Side-chain swaps in a nanobody against a GST N-terminal domain

The target was a GST N-terminal domain-containing protein from Pancrustacea.

Target sequence: MPIDLYQLTGSPPCRAVLLTAAALEVDLNLKKVDLATGEHLKPEFIKMNPQHTIPTLDDGGFYLYESRAIMTYLANQYGKKDSLYPKDPKKRALVDQRLFFDLGTLYKSYSDYYVNYP

Starting nanobody, numbered sequentially along the chain: DVQLQESGGGSVQAGGSLTLSCTASGLSLRLYLMGWYRQAPGKERELIATILGRHIKSYKDSVQGRFIITRDNTGDNTKSTVTLQMNRLKPEDTAVYYCNTDDLLTGEETWGQGTRVTVSS

In silico complex, binder last:
């Protein structure tokens, strides 16, 4: 089953999830959400995410929102390398610290990794 | 800076197929979102398909199941070719099709010159 991500590419939290998925080589089916027409307020969307925010993930009926939660979920569930989200508690804590301090810092770290390693 | 080369447009009768190609040249293109937009006369440019990497894809509902976007990168990721296979074409698919790249880190976009597609009934 494909993993659906409800998103807009211009949104910084959505871009962070996209970069994370690319770095993990996770297959996503992207669903554009038109905020201007209120797609995020429709009952179908609110069933998935009562906060009606993007990004919102649907992994086979498992609904998750908050970009940082989505990023760590994808790393835990589908990551084949733990270098992006280590299992060692101290290393993981440092990644978590970055996630809560600055979302831009996290996705820049992922993009720098992929820019520098073909 | 990213350089784009588009090809593959033309005229076809309804029900036919066309393949559009867009080759992007630049550094580390794996993290660029690439896609196709189209603009019919008198209408706004609309997004029809996107691809990030080789496997993160989206499609506009009206082309889902008829259009297929794929992407192939050179081994060093300095070139990326995105292909849009357009099947079962309809007159309403007539438009100028534009290739686009979006650097997800910086927000910088690059646009192709446009490729005309005409579908006659």
């Amino acid at each position: 089953m494909p993993i659906d991500l409800y998103q807009l590419t211009g949104s910084p939290p959505c871009r962070a999830v996209l970069l994370t998925a690319a770095a993990l080589e996770v297959d996503l089916n992207l669903k554009k959400v038109d905020l201007a027409t209120g797609e995020h307020l429709k009952p179908e969307f609110i069933k998935m995410n009562p906060q009606h925010t993007i990004p919102t993930l649907d992994d086979g009926g498992f609904y998750l929102y908050e970009s940082r939660a989505i990023m760590t979920y994808l790393a835990n569930q589908y990551g084949k390398k733990d270098s992006l989200y280590p299992k060692d508690p101290k290393k993981r804590a440092l990644v978590d610290q970055r996630l809560f301090f600055d979302l831009g810092t996290l996705y820049k770290s992922y993009s720098d990794y992929y820019v520098n390693y073909p | 800076d990213v350089q784009l080369q588009e090809s593959g447009g033309g005229s076809v009768q309804a029900g036919g197929s066309l393949t559009l190609s867009c080759t992007a040249s630049g550094l580390s293109l794996r993290l660029y979102l690439m896609g196709w937009y189209r603009q019919a006369p008198g209408k706004e440019r609309e997004l029809i398909a996107t691809i990030l990497g080789r496997h993160i894809k989206s499609y506009k509902d009206s082309v889902q199941g008829r259009f297929i976007i794929t992407r192939d990168n050179t081994g060093d990721n300095t070139k990326s070719t995105v292909t849009l296979q357009m099947n079962r074409l309809k007159p309403e698919d007539t438009a100028v099709y534009y290739c686009n790249t979006d650097d997800l880190l910086t927000g910088e976009e690059t646009w192709g010159q446009g490729t005309r597609v005409t579908v006659s009934s």

Every structure and effect reported here came from computation, not measurement.

The first variant changed isoleucine 56 to proline in the binder's CDR2, where the isoleucine lay against the target's Ala21 and Leu30. The predicted verdict was a loss. No reliable pose emerged, perhaps because proline constrained the backbone beside the binder's Lys57, which had hydrogen-bonded to the main chain of the target's Leu30.

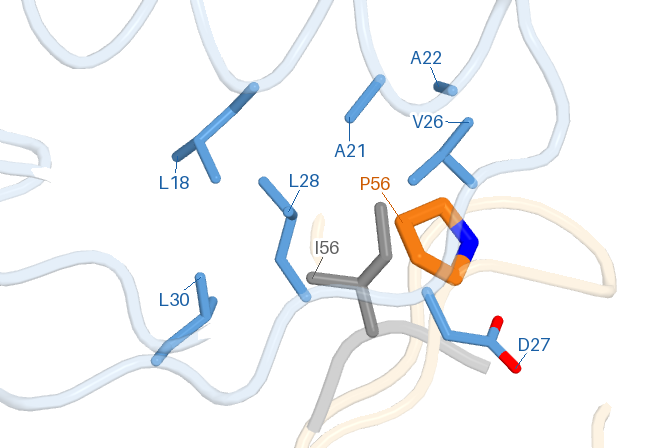
Isoleucine 56 to proline near the target's Ala21 and Leu30, with the old side chain gray, the new one orange and target residues blue. Each close-up shows one of several predicted models, with close polar atoms joined by dashes; only those that persist from model to model count as bonds in the text.

Next, isoleucine 56 to valine was paired with leucine 104 to valine. The CDR3 leucine had touched the target's Arg15, Leu18 and Leu19. This variant was expected to bind less tightly than the incumbent, still the starting design. Its placement was uncertain; either shorter side chain might have left a hydrophobic contact unfilled.

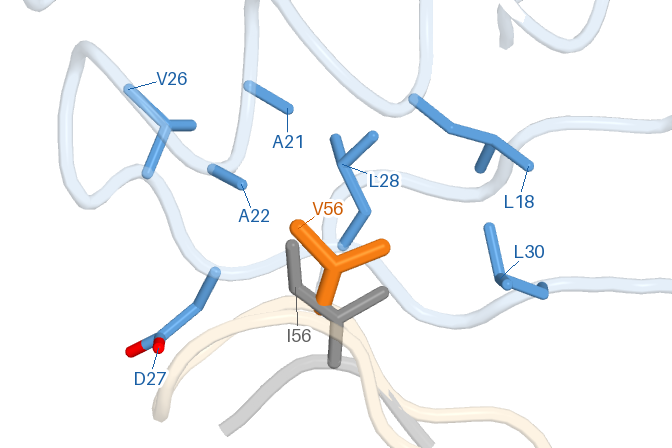
Isoleucine 56 to valine near the target's Ala21 and Leu30.

Another variant combined isoleucine 56 to tyrosine with leucine 31 to tyrosine. The CDR1 leucine had rested on the target's Leu19, Ser111 and Tyr114. In the modelled complex, the pair reduced affinity. The binder found no dependable position, and either ring could have been too bulky.

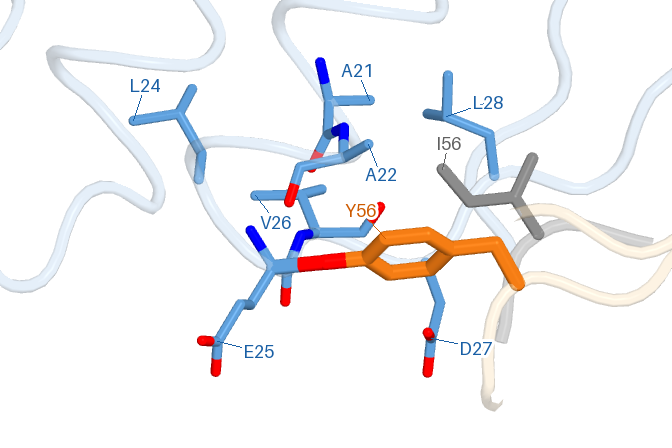
Isoleucine 56 to tyrosine near the target's Ala21, Ala22 and Leu28.

The same CDR1 site was then changed alone, leucine 31 to threonine. Predicted affinity rose, and this variant became the incumbent. Thr31 kept only the contact with the target's Leu19, while the binder's His55 gained a hydrogen bond to the target's Asp27. A smaller residue may have let the loops settle differently.

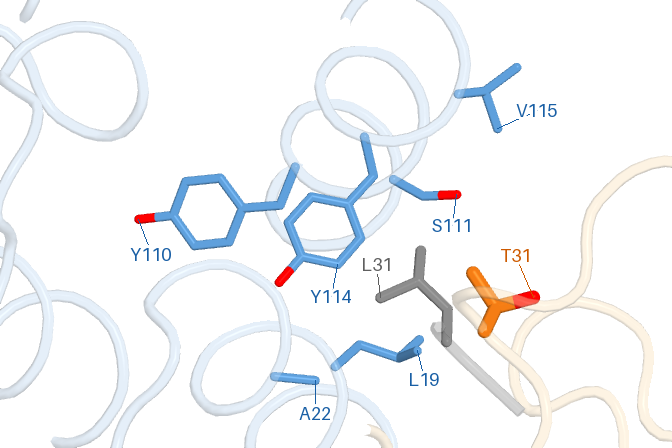
Leucine 31 to threonine near the target's Leu19, Ser111 and Tyr114.

Aspartate 102 to glycine altered a CDR3 residue that formed a salt bridge with the target's Arg15. The computed verdict was a loss. Gly102 made no lasting contact, so the missing polar interaction, or a looser loop, was the likely cause.

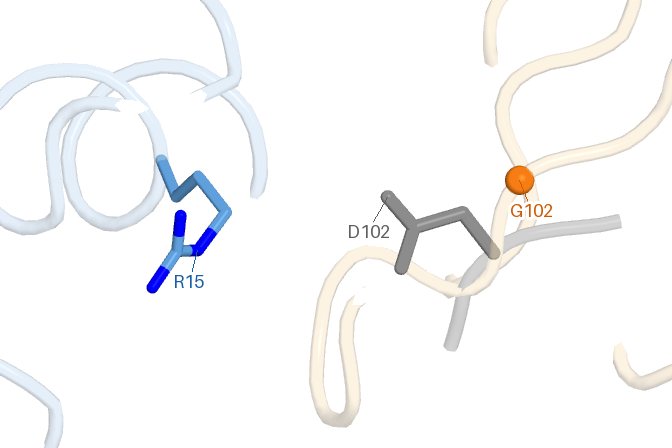
Aspartate 102 to glycine near the target's Arg15.

In CDR2, histidine 55 to glutamate replaced a residue that touched the target's Glu25 and hydrogen-bonded to its Asp27. The variant was predicted to bind less tightly than the incumbent. Glu55 still met Asp27 but lacked the hydrogen bond, and its negative charge probably sat poorly beside two acidic residues.

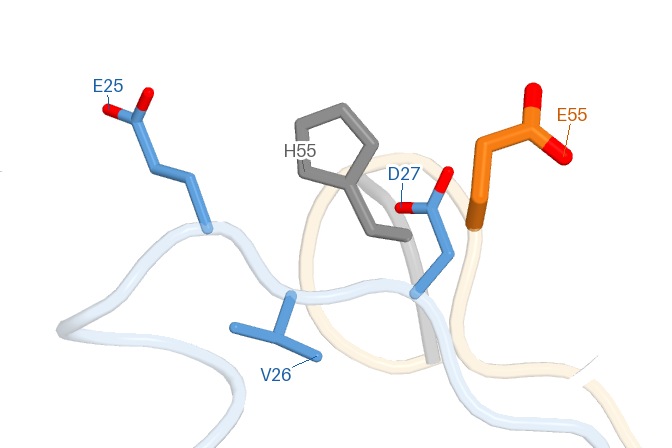
Histidine 55 to glutamate near the target's Glu25 and Asp27.

Leucine 52 to aspartate came with serine 58 to arginine, both in CDR2. The leucine had contacted the target's Leu18 and Ala22, and the serine its Leu30. Together the swaps sharply reduced modelled affinity. The pose could not be trusted, plausibly because both put charges against nonpolar surface, though their effects could not be separated.

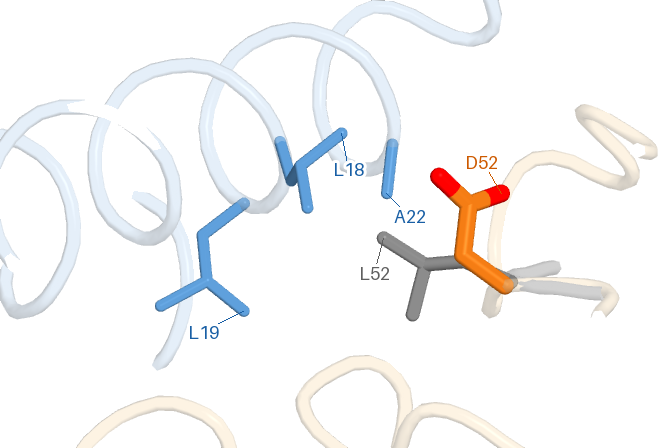
Leucine 52 to aspartate near the target's Leu18 and Ala22, with the variant laid onto the earlier design's pose.

Leucine 52 to methionine revisited that contact with the target's Leu18 and Ala22. Predicted affinity stayed about level, and the incumbent remained. Met52 touched the target's Leu19 and Ala22, suggesting that another hydrophobic side chain of similar size could serve on this helix.

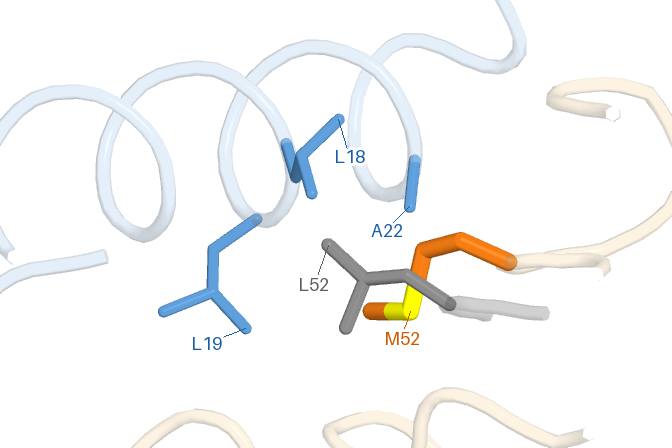
Leucine 52 to methionine near the target's Leu18, Leu19 and Ala22.

In CDR1, leucine 33 to methionine changed a residue lying against the target's Thr9. The predicted verdict was a gain, and Met33 joined Thr31 in the incumbent. Its partner was still Thr9, so the contacts did not explain the improvement.

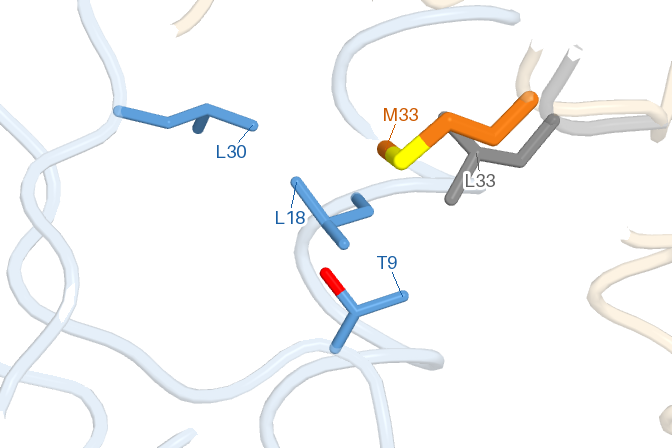
Leucine 33 to methionine near the target's Thr9, Leu18 and Leu30.

Leucine 52 to glutamate was then combined with isoleucine 56 to valine. The leucine lay on the target's Leu18 and Ala22, while the isoleucine now reached its Ala21, Ala22, Leu28 and Leu30. The variant was expected to bind far less tightly than the incumbent. No credible arrangement appeared; a buried charge, a shortened hydrophobic side chain or both could have been responsible.

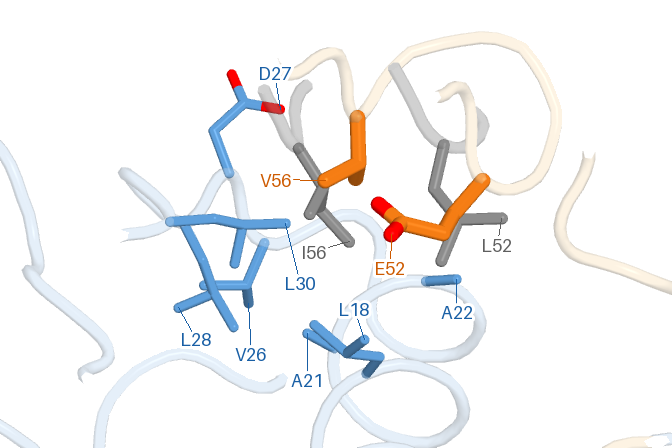
Isoleucine 56 to valine, from the variant also carrying leucine 52 to glutamate, near the target's Leu18, Ala22 and Leu30.

The next variant carried serine 58 to glycine and leucine 105 to arginine. The serine had touched the target's Leu30, and the CDR3 leucine its Leu19 and Tyr107. In the modelled complex, the pair enhanced affinity, and both swaps entered the incumbent. Gly58 only grazed Leu30, and Arg105 brushed the target's Arg15 and Leu19, but the binder's Met33 now reached the target's Leu18. A small repositioning may have helped, though neither swap could be credited alone.

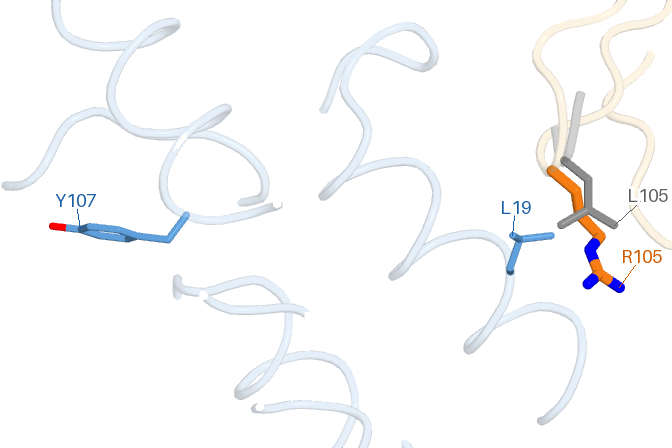
Leucine 105 to arginine near the target's Leu19 and Tyr107.

Isoleucine 56 to tyrosine returned on its own, at the site bounded by the target's Ala21, Ala22, Leu28 and Leu30. Predicted affinity fell steeply. The binder could not be placed with any certainty, suggesting that this hollow had no room for a large ring with a polar tip.

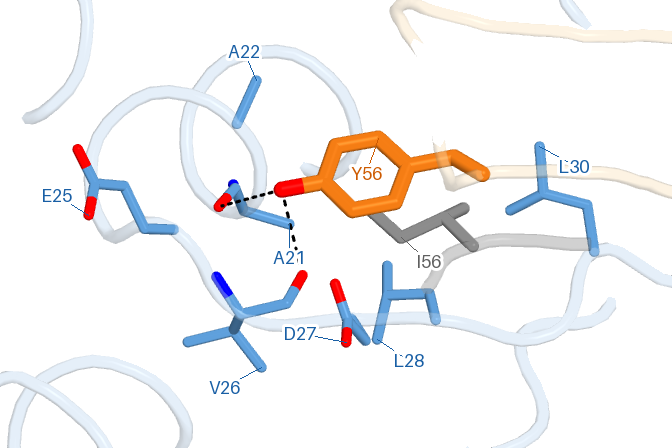
Isoleucine 56 to tyrosine near the target's Ala21, Ala22, Leu28 and Leu30.

Isoleucine 56 to proline, at that same site, was paired with glycine 58 to tryptophan, where the glycine had skimmed the target's Leu30. The computed verdict was a large loss. The pose was again unreliable. Proline had already fared poorly alone, and tryptophan may have added crowding beside the target's strand.

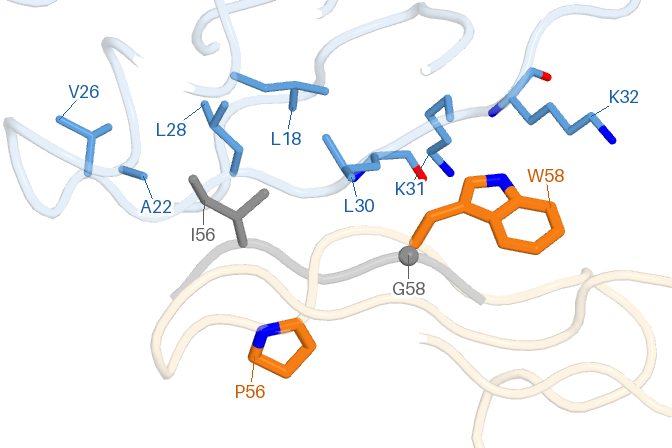
Isoleucine 56 to proline and glycine 58 to tryptophan near the target's Leu28, Leu30 and Lys32, with the variant laid onto the earlier design's pose.

Methionine 33 to threonine came with leucine 104 to phenylalanine. The methionine had contacted the target's Thr9 and Leu18; the leucine lay on its Arg15, Leu18 and Leu19, with a backbone hydrogen bond to Arg15. The variant was predicted to bind far less tightly than the incumbent. Thr33 lost steady contact, while Phe104 kept the same neighbors without the hydrogen bond. Too little reach at one site or too much bulk at the other could have explained this.

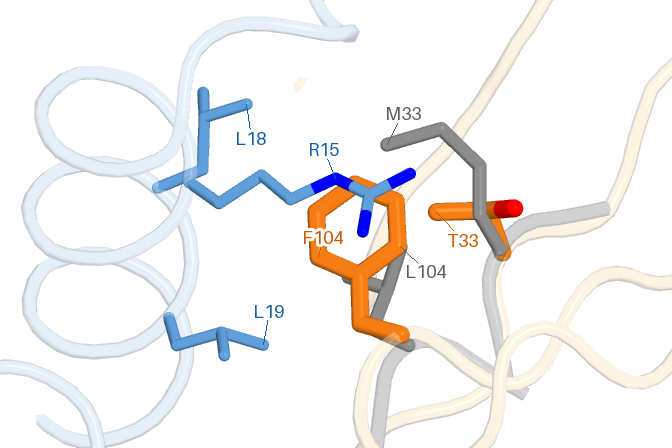
Leucine 104 to phenylalanine, from the variant also carrying methionine 33 to threonine, near the target's Arg15, Leu18 and Leu19, with the old binder laid onto the new pose.

Aspartate 103 to alanine changed a CDR3 residue whose backbone hydrogen-bonded to the target's Arg15. In the modelled complex, the swap was roughly neutral for affinity, and it was not kept. Ala103 preserved the bond, which likely made the side chain dispensable. Elsewhere, the binder's Arg30 gained a salt bridge to the target's Glu25, while the binder's His55 lost its hydrogen bond to the target's Asp27.

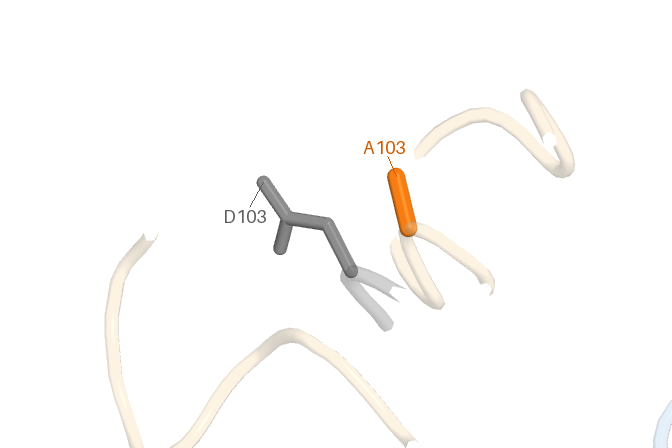
Aspartate 103 to alanine, with no target residue close enough to be drawn.

In CDR2, glycine 53 to threonine accompanied isoleucine 56 to leucine. The glycine had no steady partner, and the isoleucine sat among the target's Ala21, Ala22, Leu28 and Leu30. Predicted affinity rose, and both swaps were kept. Thr53 lightly touched the target's Ala22 and Tyr114, and Leu56 retained all of isoleucine's partners except Leu30. The binder's Thr50 now met that residue, and its framework Leu47 reached the target's Lys32. The binder's Asp102 traded its salt bridge for a hydrogen bond to the target's Thr9. The interface seemed to have resettled, with neither swap's share isolated.

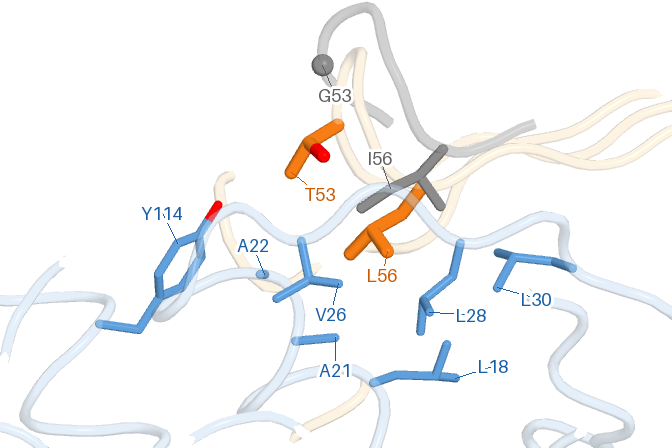
Isoleucine 56 to leucine and glycine 53 to threonine near the target's Ala21, Ala22, Leu28 and Tyr114.

That variant was the best overall, carrying Thr31, Met33, Thr53, Leu56, Gly58 and Arg105. Its interface was modelled with confidence, and it was predicted to bind far better than the starting design.

Final sequence: DVQLQESGGGSVQAGGSLTLSCTASGLSLRTYMMGWYRQAPGKERELIATILTRHLKGYKDSVQGRFIITRDNTGDNTKSTVTLQMNRLKPEDTAVYYCNTDDLRTGEETWGQGTRVTVSS

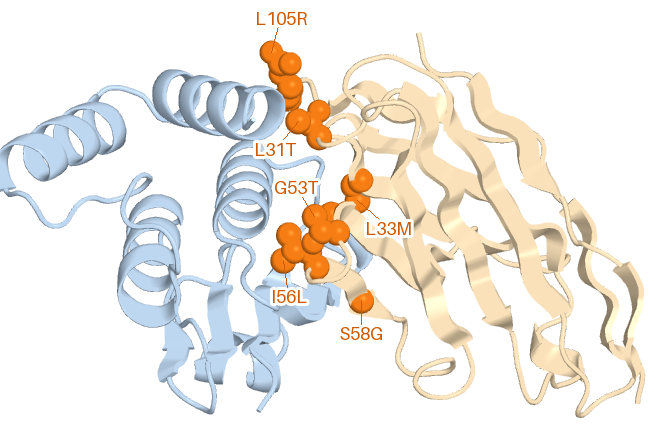
The whole final complex, with the target pale blue, the binder pale orange and side chains that differ from the start as orange spheres.

Overall, the predictions favored medium-sized aliphatic side chains against the target's helix from Leu18 to Ala22 and its neighboring strand. On the binder, that meant methionine at 33, leucine or methionine at 52, leucine or isoleucine at 56, and leucine at 104, with the smaller threonine at 31. The preferred polar contacts came from the binder's His55 to the target's Asp27, and from its Asp102 to the target's Arg15 or Thr9. Backbone hydrogen bonds also tied binder positions 55 and 57 to the target's Leu28 and Leu30, and positions 104 to 106 to its Tyr107. Thr53, Gly58 and Arg105 were supported only as members of pairs.

The predictions disfavored proline or tyrosine at binder position 56, glutamate at 55 and glycine at 102. With less certainty, since these appeared only in double swaps, they also argued against acids at 52, valine at 56, bulky residues at 58, threonine at 33, and valine or phenylalanine at 104.